Mutating a nanobody against ribosomal protein bL9

The target was large ribosomal subunit protein bL9 from Chromohalobacter salexigens: MDVILLDKIGKLGNLGDQVAVKAGYGRNYLVPYGLAVPATKENVAAFEAQRAELEAQAAERKAEAEARAAQLSEIELSLVAKAGDEGKLFGSIGPRDLADALTQAGLDVVKSEVRMPEGPIRKTGEYDITLQLHAEVTSSVRIVVVAE

The starting binder was this nanobody (VHH): QVQLQESGGGLVQAGGSLRLSCAASGNISRINITGWYRQAPGKERELVASIYRGGSTNYADSVKGRFTISRDNAKNTVYLQMNSLKPEDTAVYYCAAGPLVFLRPPTLNPKDFNYWGQGTQVTVSS

This is the structural model for those sequences.
Amino acid sequence: MDVILLDKIGKLGNLGDQVAVKAGYGRNYLVPYGLAVPATKENVAAFEAQRAELEAQAAERKAEAEARAAQLSEIELSLVAKAGDEGKLFGSIGPRDLADALTQAGLDVVKSEVRMPEGPIRKTGEYDITLQLHAEVTSSVRIVVVAE
Amino acid sequence: QVQLQESGGGLVQAGGSLRLSCAASGNISRINITGWYRQAPGKERELVASIYRGGSTNYADSVKGRFTISRDNAKNTVYLQMNSLKPEDTAVYYCAAGPLVFLRPPTLNPKDFNYWGQGTQVTVSS
């Protein structure tokens, strides 16, 4: 199916691009999430009438993510967890735990924004955690895990 | 590098109200939790209330429903509104702050806070 992108979508394209996508991807993800509309004649005309506003909204979302990234460098986050010998945690610290901790520290971070490609934290120590705040905005936050 | 200044203490009759303020200055980016402690004569300091930068609060059972902790981010100030005061609320009240975030809400100990104010006296007369 052909769709008009309402925002930049990774490598698929930019705001306003008409692209062919698999029907399931368009119908079950892009359209329901407000990321695209079907490229009908009516929707093409409606998009062109609203282009400046859509581009302004996309720029604002990116700027908001950039502002959030700047705040991360101003906050030092020390997490207290129960640990045994040699700093081994009794459990682990995953993306949800980090999102909750960052939110308590005044950053509204959700689980889906936290990237932990090496898996959850299992020991005390210092960690650089990647946050994907926007398609084009990535930040790193320093997390210090200390024993209770 | 963080300085805390309490104000708002004083003498009040039972049933009255007071509002304590804790103004923070210096490197406030290191403050993720702020708490109010109190110490009555001959007693150990006890946690009264705490608030995270993100707004989450906790209260001692003895003050729930009577005290409210809040924060004003623009002024870097944390408040303790104390209503329906009782003689047993008589104590020196201390503001404390620190960088720690607890994954589970444990009992917060005074050692968990890096910065302390000098205290403000609250006296509740019968």

Numbering is sequential along each chain, not an antibody scheme. In the starting model, the binder's CDR3 lay along the target strand from Leu77 to Val80, CDR2 met the end of a helix at target Gln104 and Ala105, and CDR1 reached target Glu74 and Glu76. All structures and binding effects here were computed, not measured in a lab. Each candidate carried one binder mutation and was compared with the parent, the best design up to that point.

The first candidate was G54N in CDR2, where Gly54 made a backbone-to-backbone hydrogen bond with target Gln104. With G54N introduced, predicted affinity fell. The complex could not be modelled reliably, so there were no new contacts to interpret.

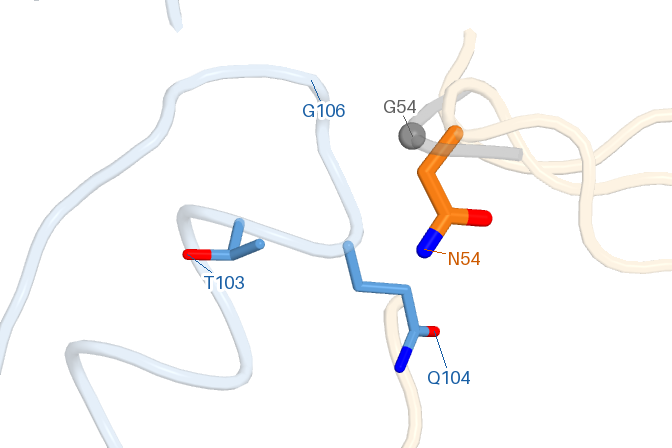
G54N beside target Thr103, Gln104 and Gly106, with the old side chain gray, the new one orange and target residues blue. These views use one predicted model apiece and draw its polar contacts as dashes; the discussion ignores those that don't recur across predictions.

G54L put a branched hydrocarbon on the same Gln104-bonded backbone. The nanobody ended up a weaker predicted binder, again without a dependable pose. Leucine may have been hard to accommodate so near the helix end.

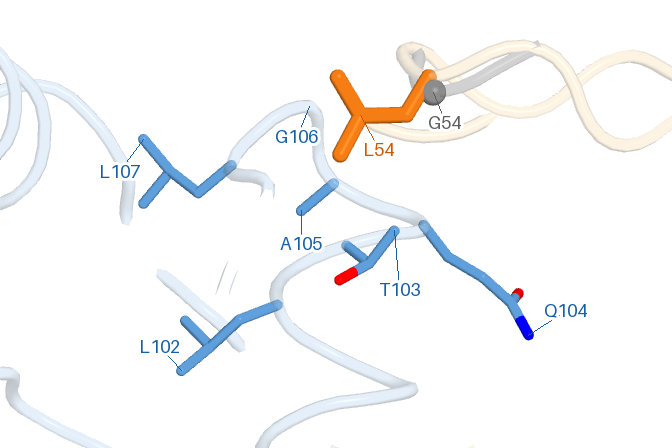
G54L laid onto the parent's pose, with target Leu102 through Leu107.

G54S gave that glycine's position a small polar side chain. This variant's computed affinity decreased, and its placement was uncertain. In this parent, even a modest addition next to target Gln104 seemed costly.

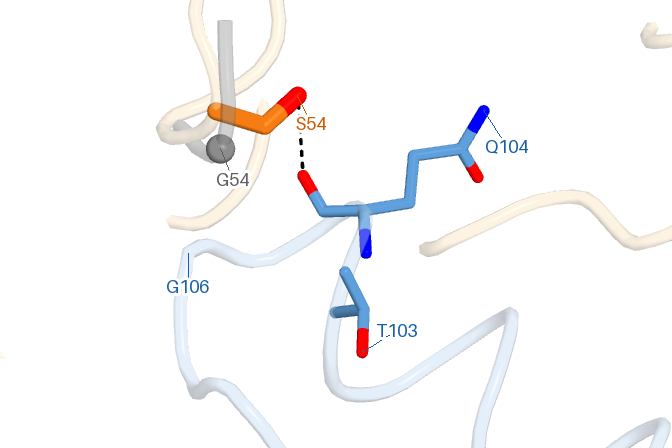
G54S with target Thr103, Gln104 and Gly106.

V101F changed CDR3, where Val101 rested against target Leu77, Leu79, Ala101 and Gln104 and paired its backbone with target Ser78 and Val80. Predicted binding was down against the parent. No convincing pose emerged, but a phenyl ring plausibly overfilled the hydrophobic space between strand and helix.

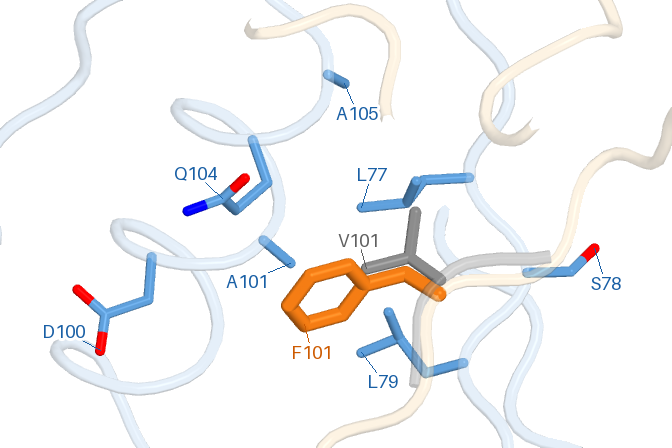
V101F among target Leu77, Ser78, Leu79, Ala101 and Gln104.

R53V replaced an arginine that lay against target Ala105 and Gly106 and hydrogen-bonded to the Ala105 backbone. With R53V, the binder's modelled hold loosened. The pose was unresolved, though valine's shorter reach and lack of a side-chain donor could account for the loss.

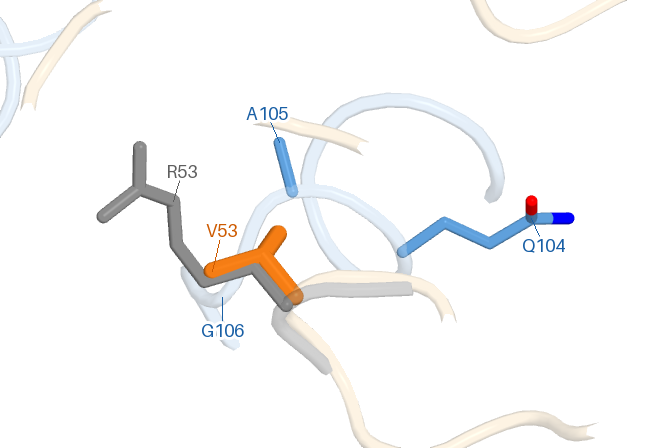
R53V laid onto the parent's pose, with target Gln104, Ala105 and Gly106.

Y52E exchanged the ring leaning on target Gln104 for an acidic side chain. With it introduced, predicted affinity fell. The model gave no trustworthy arrangement, but glutamate was probably a poor substitute for a broad aromatic surface.

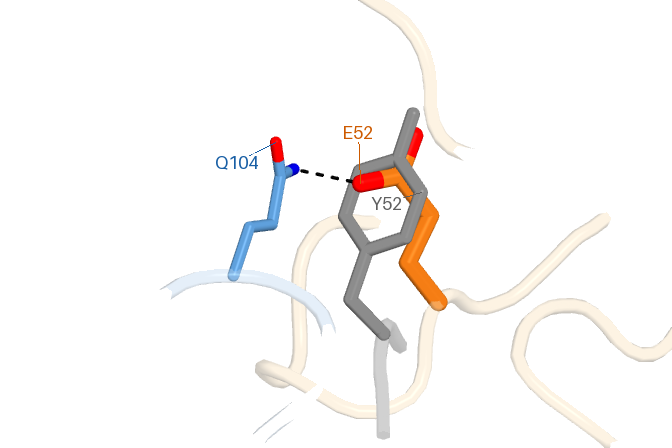
Y52E next to target Gln104.

L100K put a lysine where Leu100 touched target Val80. The swap made a stronger predicted binder, which became the parent. Lys100 still touched Val80, so the contacts did not explain the gain. Perhaps its hydrocarbon stem preserved the packing while its charged tip suited the surrounding water.

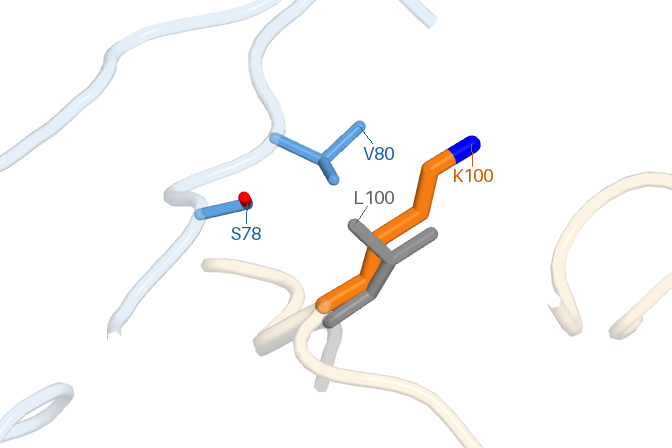
L100K with target Ser78 and Val80.

G54N was then tried on the L100K parent, again replacing the glycine bonded to target Gln104. The variant's predicted affinity decreased sharply, and it had no reliable pose. Lys100 had apparently not made asparagine acceptable here.

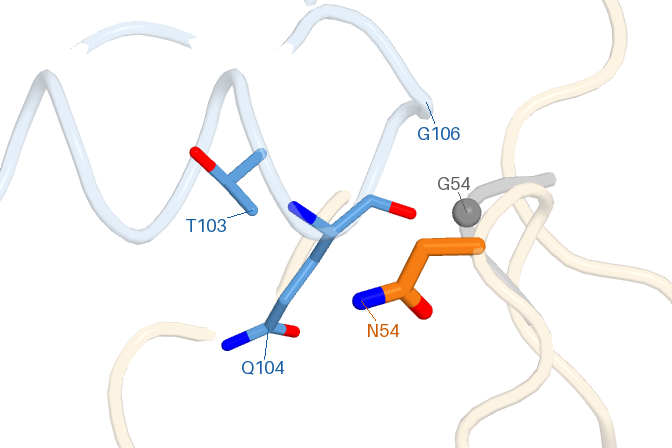
G54N near target Thr103, Gln104 and Gly106.

F102Y added a hydroxyl to the ring that sat against target Val80. Computed binding was down relative to the parent. Tyr102 kept that contact, leaving the cause unclear, although partly burying an unpaired hydroxyl could have carried a cost.

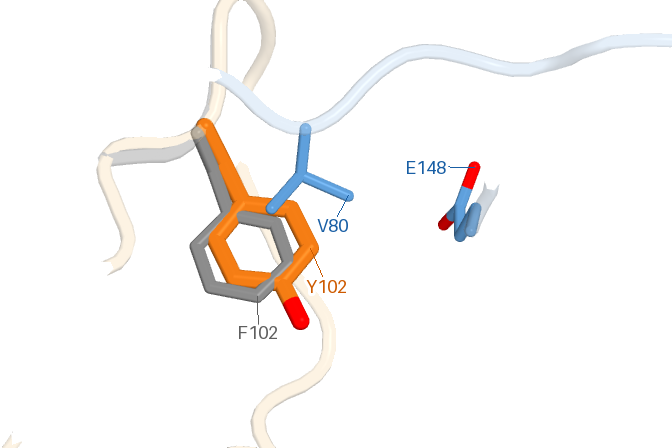
F102Y with target Val80 and Glu148.

L103Y enlarged a leucine nestled against target Leu79 and Ile93. With L103Y, the predicted hold loosened. Tyr103 kept Ile93, touched target Asp97 and hydrogen-bonded to the backbone of target Ser92, but left Leu79. Binder Arg104 gained a salt bridge to Asp97, while binder Asn32 lost its bond to the target Glu76 backbone. The new polar contacts apparently did not repay the loss of leucine's fit.

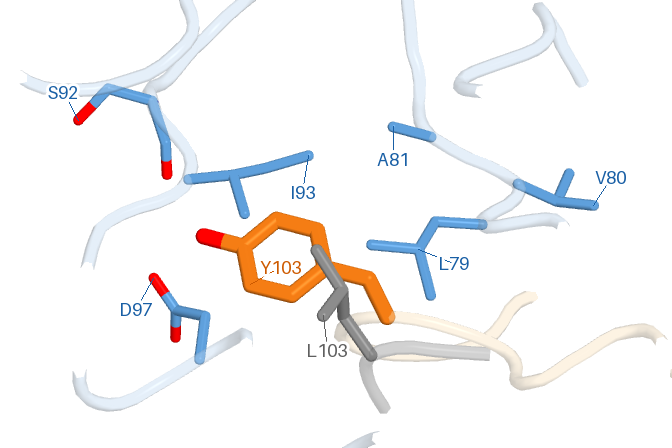
L103Y among target Leu79, Ser92, Ile93 and Asp97.

G54Q placed a longer amide at the glycine paired with target Gln104. With G54Q introduced, predicted affinity fell steeply. No pose was credible, so crowding at the helix end remained only a possible cause.

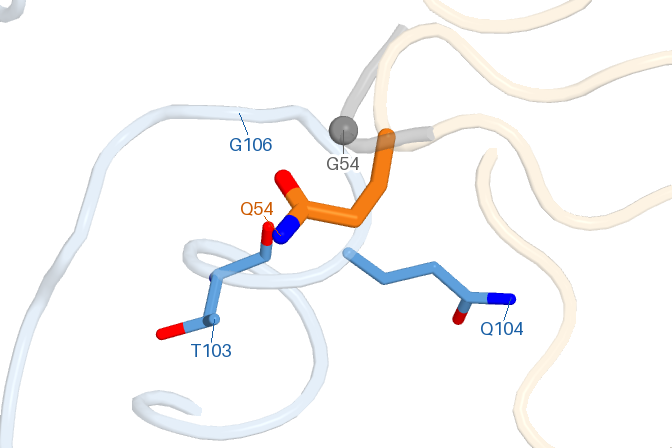
G54Q with target Thr103, Gln104 and Gly106.

P106V replaced a CDR3 proline that only grazed target Glu148. The nanobody ended up a stronger predicted binder, and L100K/P106V became the parent. Val106 also made little contact with Glu148, but binder Arg104 now formed a salt bridge with that glutamate. Removing the proline ring may have let the loop bring the charges together.

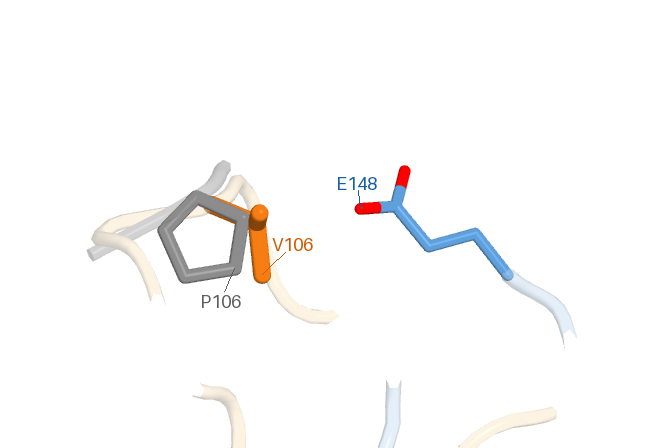
P106V beside target Glu148.

G54N returned on the L100K/P106V parent, whose Gly54 still bonded to target Gln104. Its computed affinity decreased greatly. This time there was a readable pose, in which Asn54 kept the backbone bond and touched target Thr103 and Gln104. The added contacts did not explain the loss, which may have reflected strain in a turn better suited to glycine.

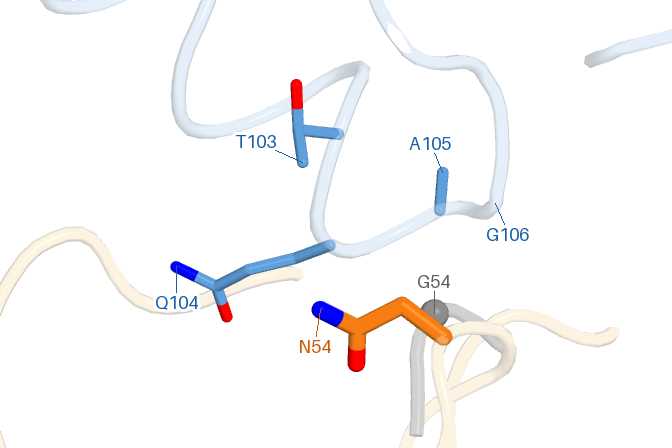
G54N with target Thr103 through Gly106.

L103I moved the branch point of the side chain touching target Leu79 and Ile93. Predicted binding was down against the parent. Ile103 kept Leu79 and made a backbone hydrogen bond with target Val80, but lost Ile93, and binder Val101 lost contact with target Gln104. Together with L103Y, this suggested that leucine's shape was better at spanning Leu79 and Ile93.

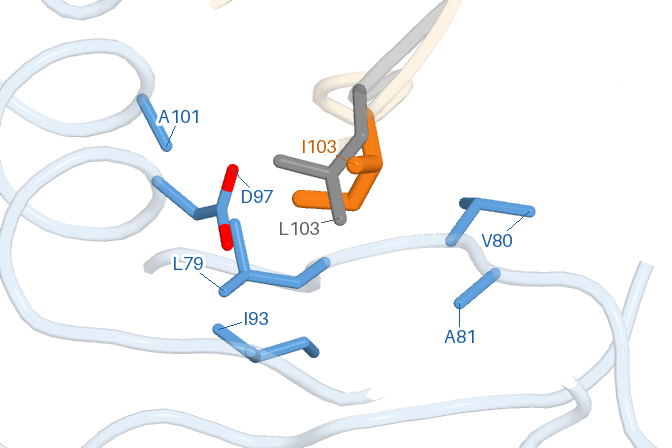
L103I among target Leu79, Val80, Ala81 and Ile93.

R53G removed the side chain that covered target Ala105 and Gly106 and bonded to the Ala105 backbone. With R53G, the modelled hold loosened. Gly53 only brushed target Gln104, Ala105 and Gly106. Like valine, it probably lacked the reach to cover the helix end.

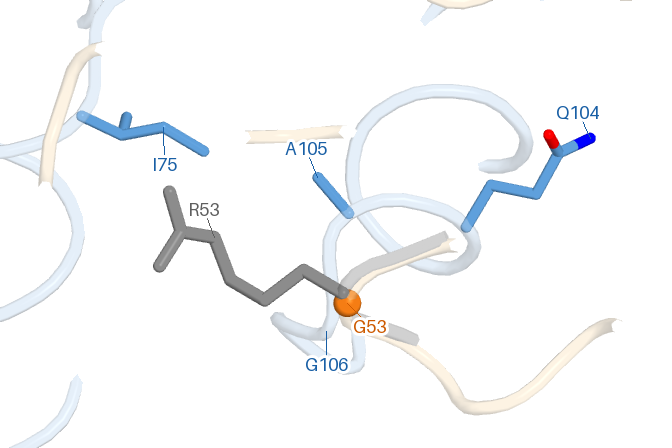
R53G with target Ile75, Gln104, Ala105 and Gly106.

P105G changed a CDR3 proline that had no consistent contact with the target. With P105G introduced, predicted affinity rose substantially, and L100K/P105G/P106V became the parent. The Gly105 backbone hydrogen-bonded to target Lys82, binder Leu103 gained contact with target Val80 and Ala81, and binder Val106 reached Val80.

Elsewhere, binder Arg30 lost its salt bridge to target Glu76, and binder Asn32 and Arg53 lost their bonds to the backbones of target Glu76 and Ala105, respectively. Glycine allows backbone angles that proline forbids, which likely let CDR3 settle farther along the strand and outweigh those losses.

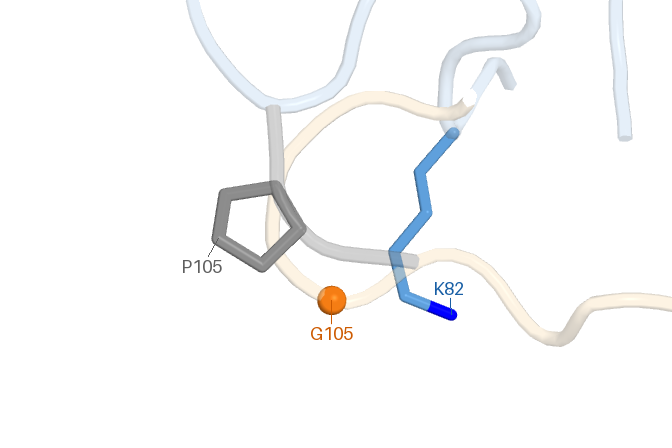
P105G near target Lys82, with the old binder laid onto the new pose.

Y52F removed the hydroxyl from the ring against target Gln104. The swap left predicted binding about level with the parent, which was kept. Phe52 still touched Gln104, while binder Val101 gained packing and binder Phe102 a backbone hydrogen bond with that glutamine. Binder Leu103 traded target Leu79 and Val80 for Asp97. Set beside Y52E, this suggested that the ring mattered more than its hydroxyl.

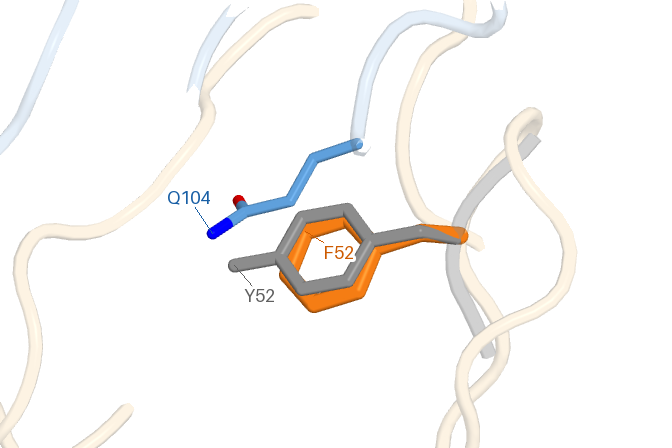
Y52F next to target Gln104.

G54S was tried on the triple mutant, where Gly54 retained its bond to target Gln104. Predicted affinity was roughly maintained, and the mutation was not carried forward. Ser54 kept the bond and rested against Gln104, binder Arg53 regained its bond to target Ala105, and binder Leu103 lost contact with target Val80. Serine had been unfavorable in the starting design, so tolerance for a small side chain seemed to depend on the rest of the interface.

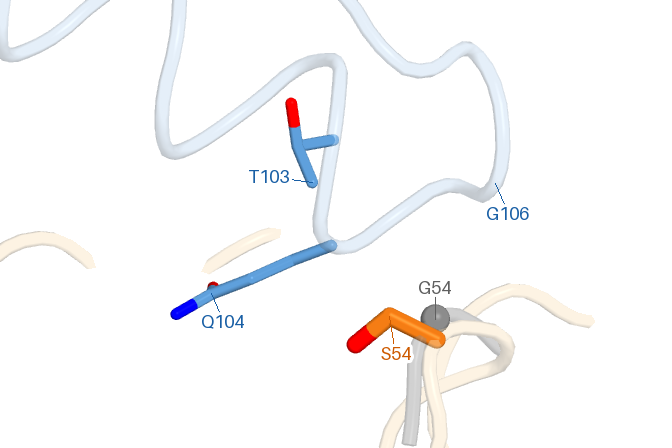
G54S beside target Thr103, Gln104 and Gly106.

The best design overall was L100K/P105G/P106V, with a confidently modelled interface and far better predicted binding than the start: QVQLQESGGGLVQAGGSLRLSCAASGNISRINITGWYRQAPGKERELVASIYRGGSTNYADSVKGRFTISRDNAKNTVYLQMNSLKPEDTAVYYCAAGPKVFLRGVTLNPKDFNYWGQGTQVTVSS

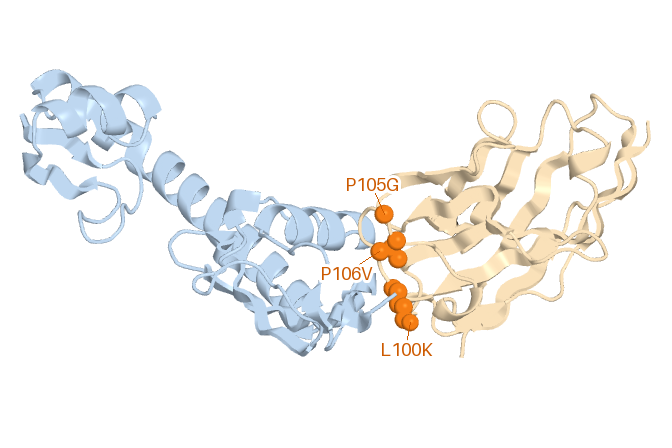
The final complex, with the target pale blue, the binder pale orange and the L100K/P105G/P106V side chains as orange spheres.

Against this target, the predictions favored a CDR3 that paired its backbone with target Ser78 and Val80 and filled the adjacent hydrophobic surface with well-fitted side chains. That meant a compact valine at binder position 101 against target Leu77, Leu79 and Ala101, phenylalanine at 102 against Val80, and leucine at 103 spanning Leu79 and Ile93. Lysine was preferred to leucine at 100. Glycine at 105 and valine at 106 were preferred to prolines, giving a loop that reached target Lys82 and, through hydrogen bonds from binder Thr107, target Glu148.

At the target's helix end, the predictions favored an aromatic ring at binder position 52, a long arginine at 53 and glycine at 54, with serine tolerated only in the final background. They argued against asparagine, glutamine or leucine at 54, glutamate at 52, a short side chain at 53, a bulky ring at 101, an added hydroxyl at 102, and tyrosine or isoleucine at 103.